A surface that mixes greasy side chains, exposed backbone and positive charge poses a chemical problem: a binder has to cover the nonpolar parts closely without leaving polar groups short of partners. Here that surface is a patch of helix, strand and loop on ribonuclease P protein subunit p14 from Gadoidei, and the binder is a nanobody. Every structure and binding effect described here is computed, and none is measured.

The target sequence, possibly one domain of the protein, is: MQPAIFERVVVKNSPVYQYMKVSLVLEHVQTKLTAVELKHLITTGLKSLYGEVGAAFPFDLLTFEEDTLTAVLRVYSRGLVRLWSSLTLLGFFQQQRCAFRVLQVSPYLLSLTGNSRDLTLD

The starting nanobody is: QVQLQESGGGLVQAGGSLRLSCAGSGRTDSIYVMAWFRQAPGKEREFVSSINLDLGPIVYRDSVKGRFTIARDNAANAVYLQMNSLKPEDTAVYYCAAKDRETLRMYWGQGTQVTVSS

The predicted pose of the binder on its target:
Amino acid sequence: MQPAIFERVVVKNSPVYQYMKVSLVLEHVQTKLTAVELKHLITTGLKSLYGEVGAAFPFDLLTFEEDTLTAVLRVYSRGLVRLWSSLTLLGFFQQQRCAFRVLQVSPYLLSLTGNSRDLTLD
Amino acid sequence: QVQLQESGGGLVQAGGSLRLSCAGSGRTDSIYVMAWFRQAPGKEREFVSSINLDLGPIVYRDSVKGRFTIARDNAANAVYLQMNSLKPEDTAVYYCAAKDRETLRMYWGQGTQVTVSS
């Protein structure tokens, strides 16, 4: 049973961070993409929706699996909706079509690490 | 392919309300996001609101939050934008957009003019 204080803090005062597990779908399935390129792509999406404020928007790329194009992102809770909308509406990577799929969102990293991914090792 | 048609724009006094509609036709079964953007004369097109038909939240640009409400019509592939407490700075051409998970394309409507007079 979770403590009542814990539940009220989570409901009333948002956790500092939110974690998003995402995958990137590309038109050309052989395309390789580095963690640096992925972070730049996401930053471009933020700029596209929110202008120069979006270009400077802080988020962290915690993990990236190049074989599956799967990543875990961390963002301040007040920025989650901005990041989510930018990922959802992103459409191009290096002149090829793309789409992000948001697989899971949680204020707790552990709930994203329910399999044998890198994150469970922490 | 997907065609989007906006309607409901017009001239309204500051403090007034308008309701925009966006109707989708064609192959719409892979559409998972519908959104509103706007473009004022001499400015870049900017995001206004989106509704994600999968797991995502409804999203609003900060400047319209609390004044605008995006909603989906249960009976159709349509989305509405209810705009209350309109301000002159809301004056723009409003565009509907839809994203397709299978083609990876974003489709755009022709736009509808909203003019808010002081």

Numbering runs sequentially along each chain rather than by an antibody scheme, and target residues are always identified as such. In the starting model, Pro57 and Val59 of CDR2 rest on the helix carrying the target's Val81, Trp84 and Ser85, while framework Phe47 covers target Leu49 and Leu89. Tyr32 and Lys99 hydrogen-bond to target backbone, and Leu104 of CDR3 lies against the target's strands. Each candidate is made from the running best, initially this design, and compared with it.

Arginine in place of Gly56 is predicted to be unfavorable for binding. This CDR2 glycine only grazes the target's Trp84, and the variant has no reliable modelled pose. A side chain here may crowd the loop or restrict a backbone shape that glycine allows.

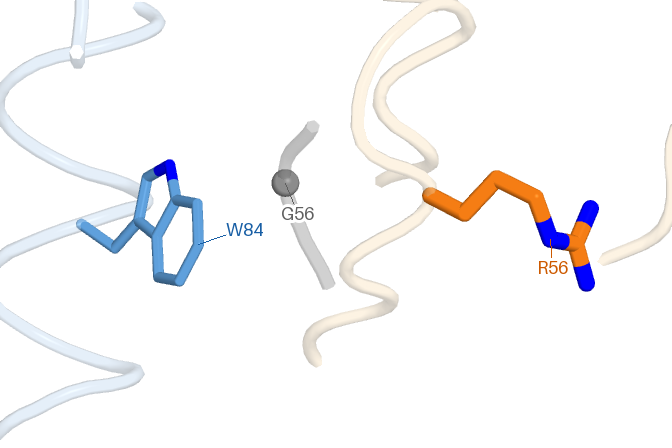
Arginine in place of Gly56 near target Trp84, overlaid on the earlier pose, with the old side chain gray, the new one orange and target residues blue. Throughout, dashed lines are the polar contacts of just the one model drawn; some don't hold up in repeat predictions, and the text doesn't count them.

With leucine in place of Asn52, the predicted change is strongly affinity-reducing. Asn52 in CDR2 makes only glancing contact with target Trp84 and Thr88, and the variant cannot be placed with confidence. Such light contact does not explain so large a drop.

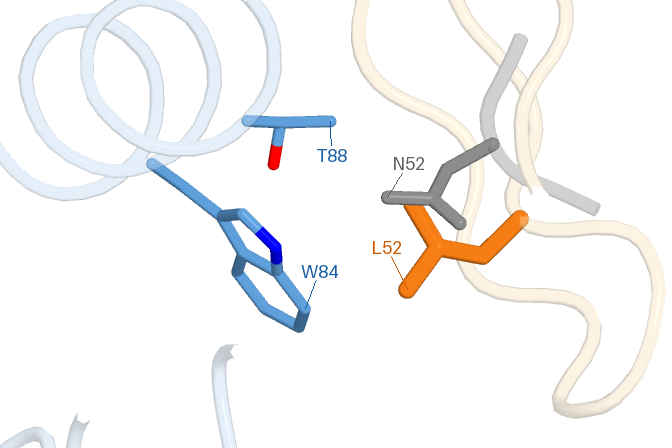
Leucine in place of Asn52, with target Trp84 and Thr88.

For valine in place of Tyr32 together with isoleucine in place of Arg105, the computed call is a loss. Arg105 in CDR3 packs against the target's Arg97 despite their like charges, so isoleucine could relieve repulsion. Valine, however, has no side-chain group to replace the hydrogen bond from Tyr32 in CDR1 to the backbone of target Thr88. The pose is uncertain, and either replacement could be responsible.

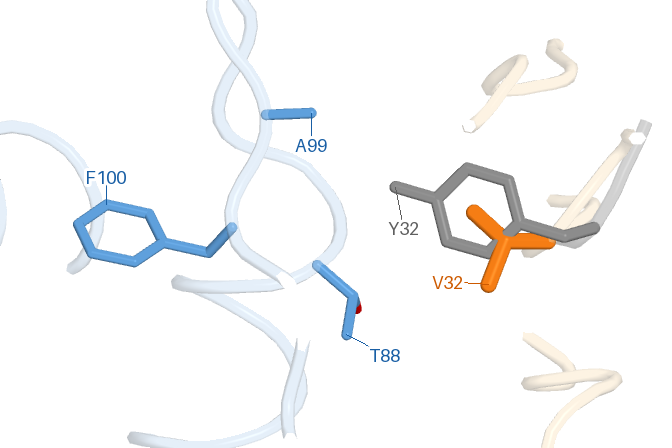
Valine in place of Tyr32, with target Thr88, Ala99 and Phe100.

Valine in place of Thr103, paired with tyrosine in place of Arg105, is unfavorable in the prediction. Both CDR3 positions lie by target Arg97, the threonine only just reaching it, and no dependable pose emerges. Removing the like charge has not helped in either pairing, though the accompanying replacements could mask a benefit.

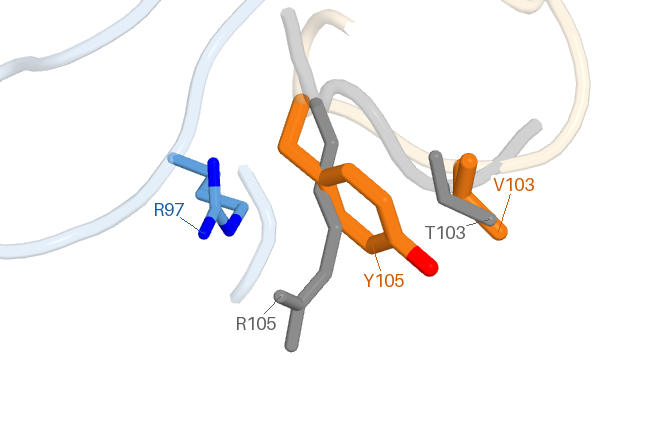
Valine in place of Thr103 and tyrosine in place of Arg105, with target Arg97.

Arginine in place of Lys99 is modelled as an affinity-neutral change. The CDR3 lysine hydrogen-bonds to the backbone of target Thr88 and Leu90, whereas arginine bonds to that of target Leu90 and Cys98. Both side chains offer positively charged donors suited to backbone carbonyls, so this looks like an even trade. Lysine stays.

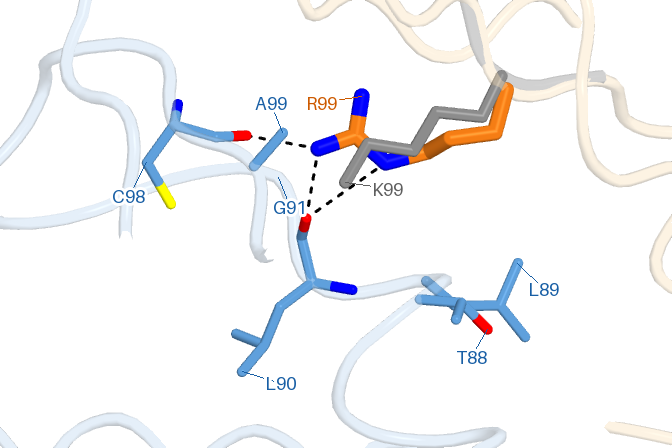
Arginine in place of Lys99, with target residues including Thr88, Leu90 and Cys98.

The predicted call for histidine in place of Tyr32 plus serine in place of Leu55 is a large loss. The tyrosine bonded to target Thr88, while the CDR2 leucine brushed target Trp84, Val102 and Leu103. The variant finds no convincing pose. Histidine may be too short to keep the bond, but the pair does not isolate that effect.

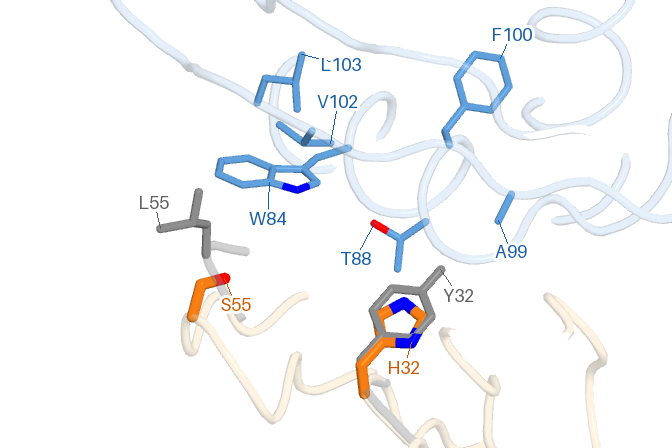
Histidine in place of Tyr32 and serine in place of Leu55, overlaid on the earlier pose, with target residues including Trp84, Thr88, Val102 and Leu103.

Valine in place of Leu55 has essentially no predicted effect. It settles against target Trp84, which leucine only brushed, and Leu104 adds contact with target Leu26. Exchanging one modest aliphatic group for another apparently buries little extra surface, and the starting design remains the running best.

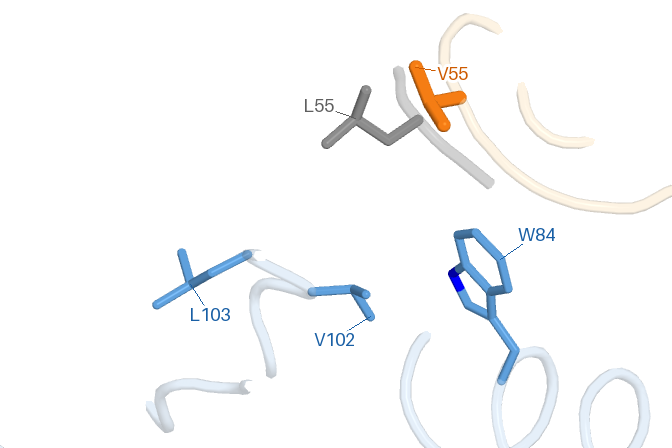
Valine in place of Leu55, with target Trp84, Val102 and Leu103.

The candidate with alanine in place of Ser50 and isoleucine in place of Leu104 is expected to have reduced affinity. Ser50 in CDR2 scarcely meets target Ser85, but Leu104 fits against target Val25, Glu27, Arg97 and Cys98. The new pose is unreliable. Isoleucine branches closer to the backbone and may fit poorly, although the lost serine hydroxyl could also matter.

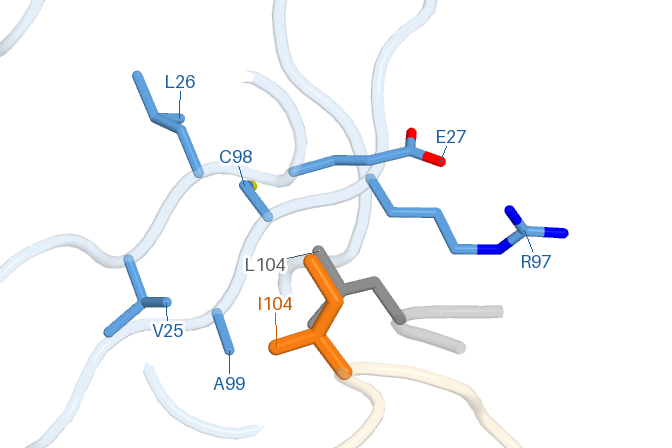
Isoleucine in place of Leu104, with target residues including Val25, Glu27, Arg97 and Cys98.

For phenylalanine in place of Leu55 with arginine in place of Lys99, the computed call is no appreciable change. The ring packs against target Val102, arginine keeps the backbone bonds to target Thr88 and Leu90 and adds target Cys98, and Leu104 reaches target Leu26. Added contacts need not improve a prediction, and neither replacement is kept.

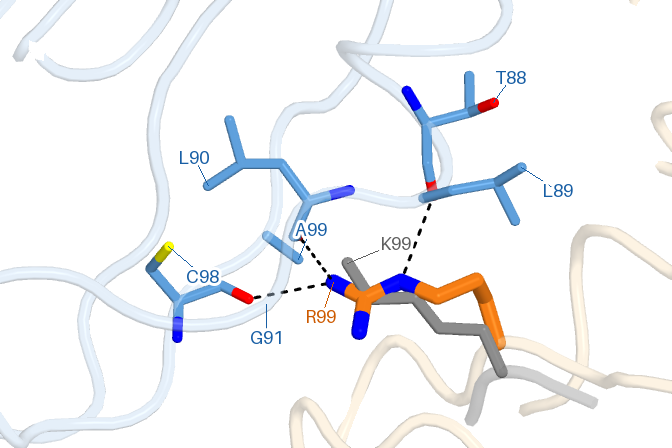
Arginine in place of Lys99, with the target backbone around Thr88, Leu90 and Cys98.

Phenylalanine in place of Gly56 combined with tyrosine in place of Leu104 is predicted to be unfavorable. Rings now occupy both the spot beside target Trp84 and leucine's seat by target Val25 and Cys98, and the model cannot settle on a pose. Crowding at either position is plausible.

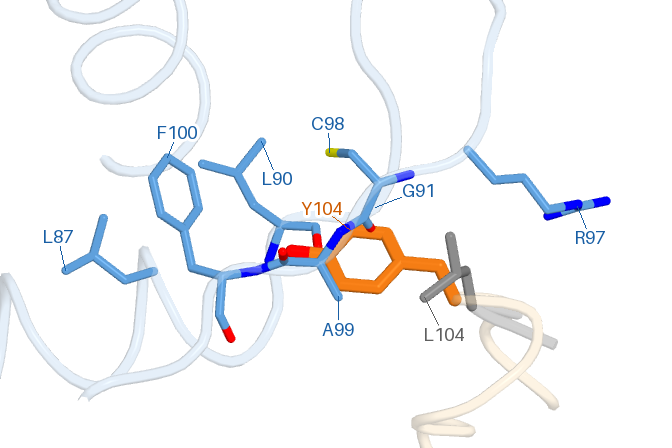
Tyrosine in place of Leu104, overlaid on the earlier pose, with target residues including Leu90, Arg97, Cys98 and Phe100.

Serine in place of Leu55 with tryptophan in place of Arg101 is modelled as affinity-enhancing. Serine gives up leucine's light contacts and makes no lasting ones. In CDR3, where the binder's arginine had no steady partner, tryptophan packs against the target's own Arg101, and Leu104 gains target Leu26. An indole can lie along an arginine side chain without charge repulsion, which suggests a reason, though neither replacement is tested alone. Both enter the new running best.

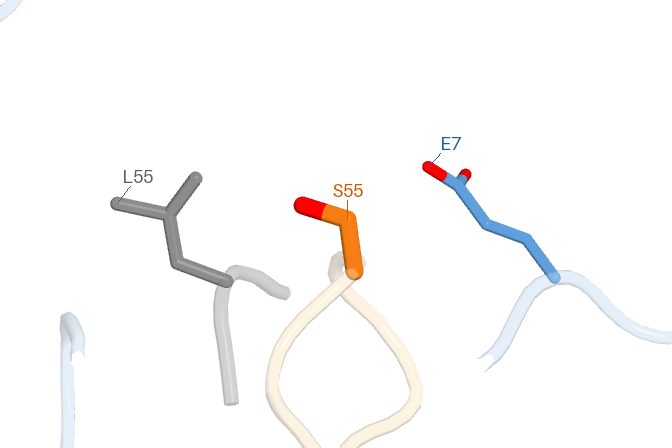
Serine in place of Leu55, with the old binder overlaid on the new pose and target Glu7 drawn.

The computed call for tryptophan in place of Ser55 is a large gain. Where serine had no stable contact, the indole spans from the target's helical Trp84 to its strand residues Val102, Leu103, Gln104 and Val105. Trp101 also gains target Ala99 and Phe100, while Leu104 lets go of target Leu26. The broad ring probably bridges surfaces that leucine, valine and phenylalanine covered only in part. This candidate becomes the running best.

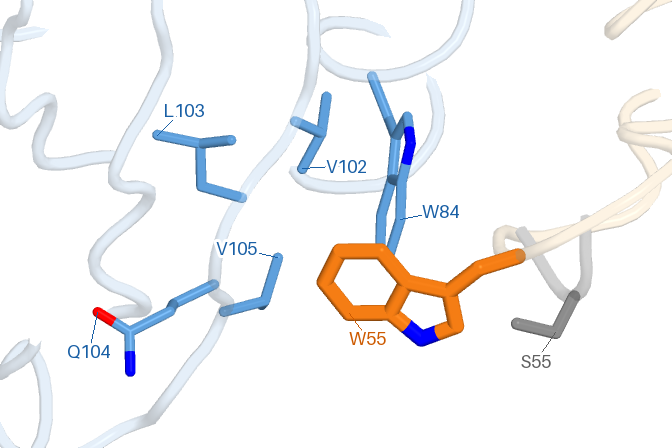
Tryptophan in place of Ser55, with the old binder overlaid on the new pose and target Trp84, Val102, Leu103, Gln104 and Val105 drawn.

Lysine in place of Leu104 is strongly unfavorable in the prediction. Leucine's packing against target Val25, Glu27, Arg97 and Cys98 gives way to an uncertain pose. Although the target's Glu27 could attract lysine, its Arg97 would repel it, and the spot seems to suit a compact nonpolar group.

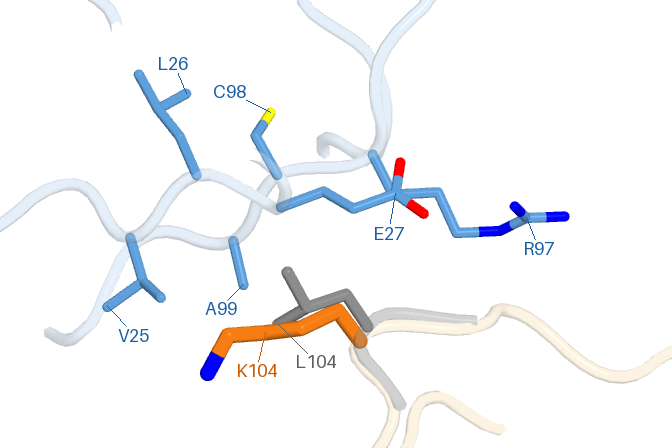
Lysine in place of Leu104, overlaid on the earlier pose, with target residues including Val25, Glu27, Arg97 and Cys98.

Tyrosine in place of Leu104, now on its own, is predicted to reduce affinity sharply. No trustworthy pose replaces leucine's fit against the target's strands. Since tyrosine is uncharged, the result suggests that size and shape matter here too.

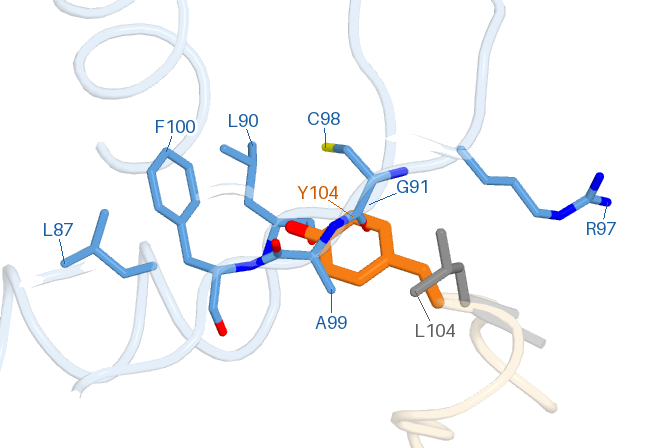
Tyrosine in place of Leu104, overlaid on the earlier pose, near target Leu90, Arg97, Cys98 and Phe100.

For phenylalanine in place of Trp55 and arginine in place of Trp101, the predicted call is a large loss. Trp55 bridged helix and strand, and Trp101 covered target Val25, Ala99, Phe100 and Arg101. Without them the pose is unresolved. A smaller ring and a restored positive charge may both contribute.

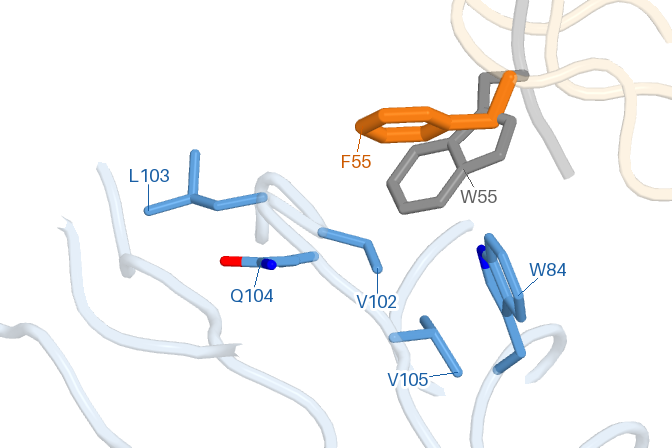
Phenylalanine in place of Trp55, with target Trp84, Val102, Leu103, Gln104 and Val105.

Serine in place of Gly56 is computed to be highly unfavorable. Serine packs against target Trp84, which glycine only grazed, but neighboring Trp55 loses target Gln104 and Val105. Even a small side chain seems to disturb the loop, consistent with the earlier arginine and phenylalanine results at this position.

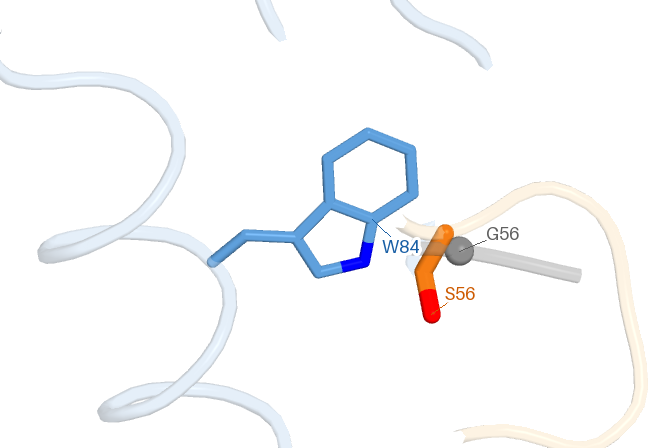
Serine in place of Gly56, with target Trp84.

The candidate with tyrosine in place of Val59 and glutamate in place of Leu104 is expected to have much lower affinity. Valine sat against target Val81 and Ser85, leucine sat against the strands, and the variant's placement is doubtful. Tyrosine may crowd the helix, and glutamate may bring unwelcome charge near target Glu27, but their effects cannot be separated.

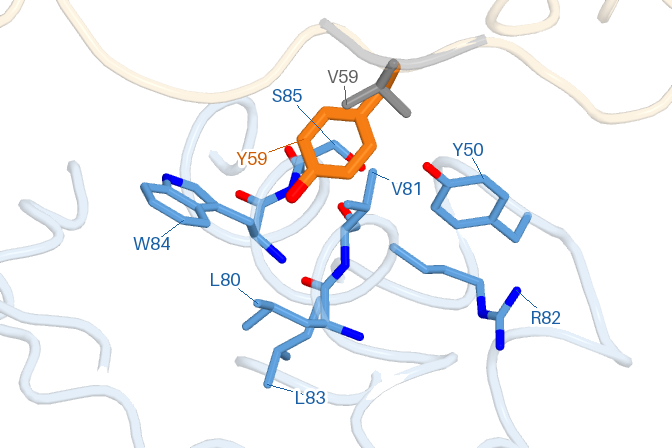
Tyrosine in place of Val59, overlaid on the earlier pose, with target residues including Val81, Trp84 and Ser85.

The modelled call for leucine in place of Pro57 with arginine in place of Trp101 is a large loss. Leucine keeps proline's contact with target Trp84 but not with target Val81, and arginine trades tryptophan's packing for a like-charge approach to target Arg101. The pose shifts: Tyr32 loses its bond and packing with target Thr88, Phe47 moves from target Leu49 to Ser85, and Phe37 meets target Leu89. Repulsion and a less rigid CDR2 could each play a part.

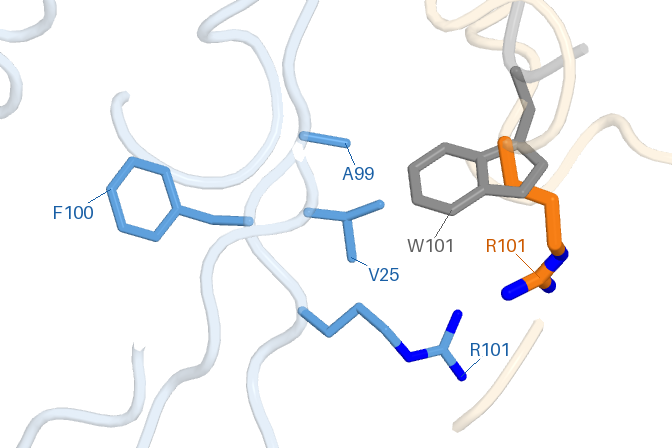
Arginine in place of Trp101, with target Val25, Ala99, Phe100 and Arg101.

The best design overall carries tryptophan in place of both Leu55 and Arg101. It has a confidently modelled interface and far better predicted binding than the start.

Its sequence is: QVQLQESGGGLVQAGGSLRLSCAGSGRTDSIYVMAWFRQAPGKEREFVSSINLDWGPIVYRDSVKGRFTIARDNAANAVYLQMNSLKPEDTAVYYCAAKDWETLRMYWGQGTQVTVSS

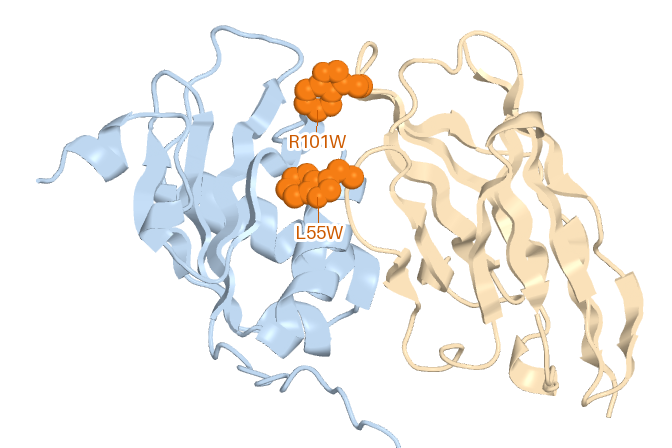
The final complex, with the target pale blue, the binder pale orange and the side chains that differ from the start as orange spheres.

For this target, the predictions favor broad aromatic cover at binder positions 55 and 101. The firmest evidence is for tryptophan at 55, bridging target Trp84 and the strand from Val102 to Val105. Tryptophan at 101 covers target Val25 and Ala99 through Arg101, though it is only ever changed alongside another residue. The predictions also favor glycine at 56 and leucine at 104.

The rest of the modelled interface pairs backbone hydrogen bonds, from Tyr32 and from lysine or arginine at 99, with nonpolar packing. Pro57 and Val59 sit on the helix at target Val81, while Val33, Phe37, Phe47 and Met106 cover the area around target Leu49 and Leu89. The predictions weigh against any side chain tried at 56, leucine at 52, and charge or extra bulk at 104. More tentatively, they also disfavor losing Tyr32 or placing a positive charge opposite the target's Arg101.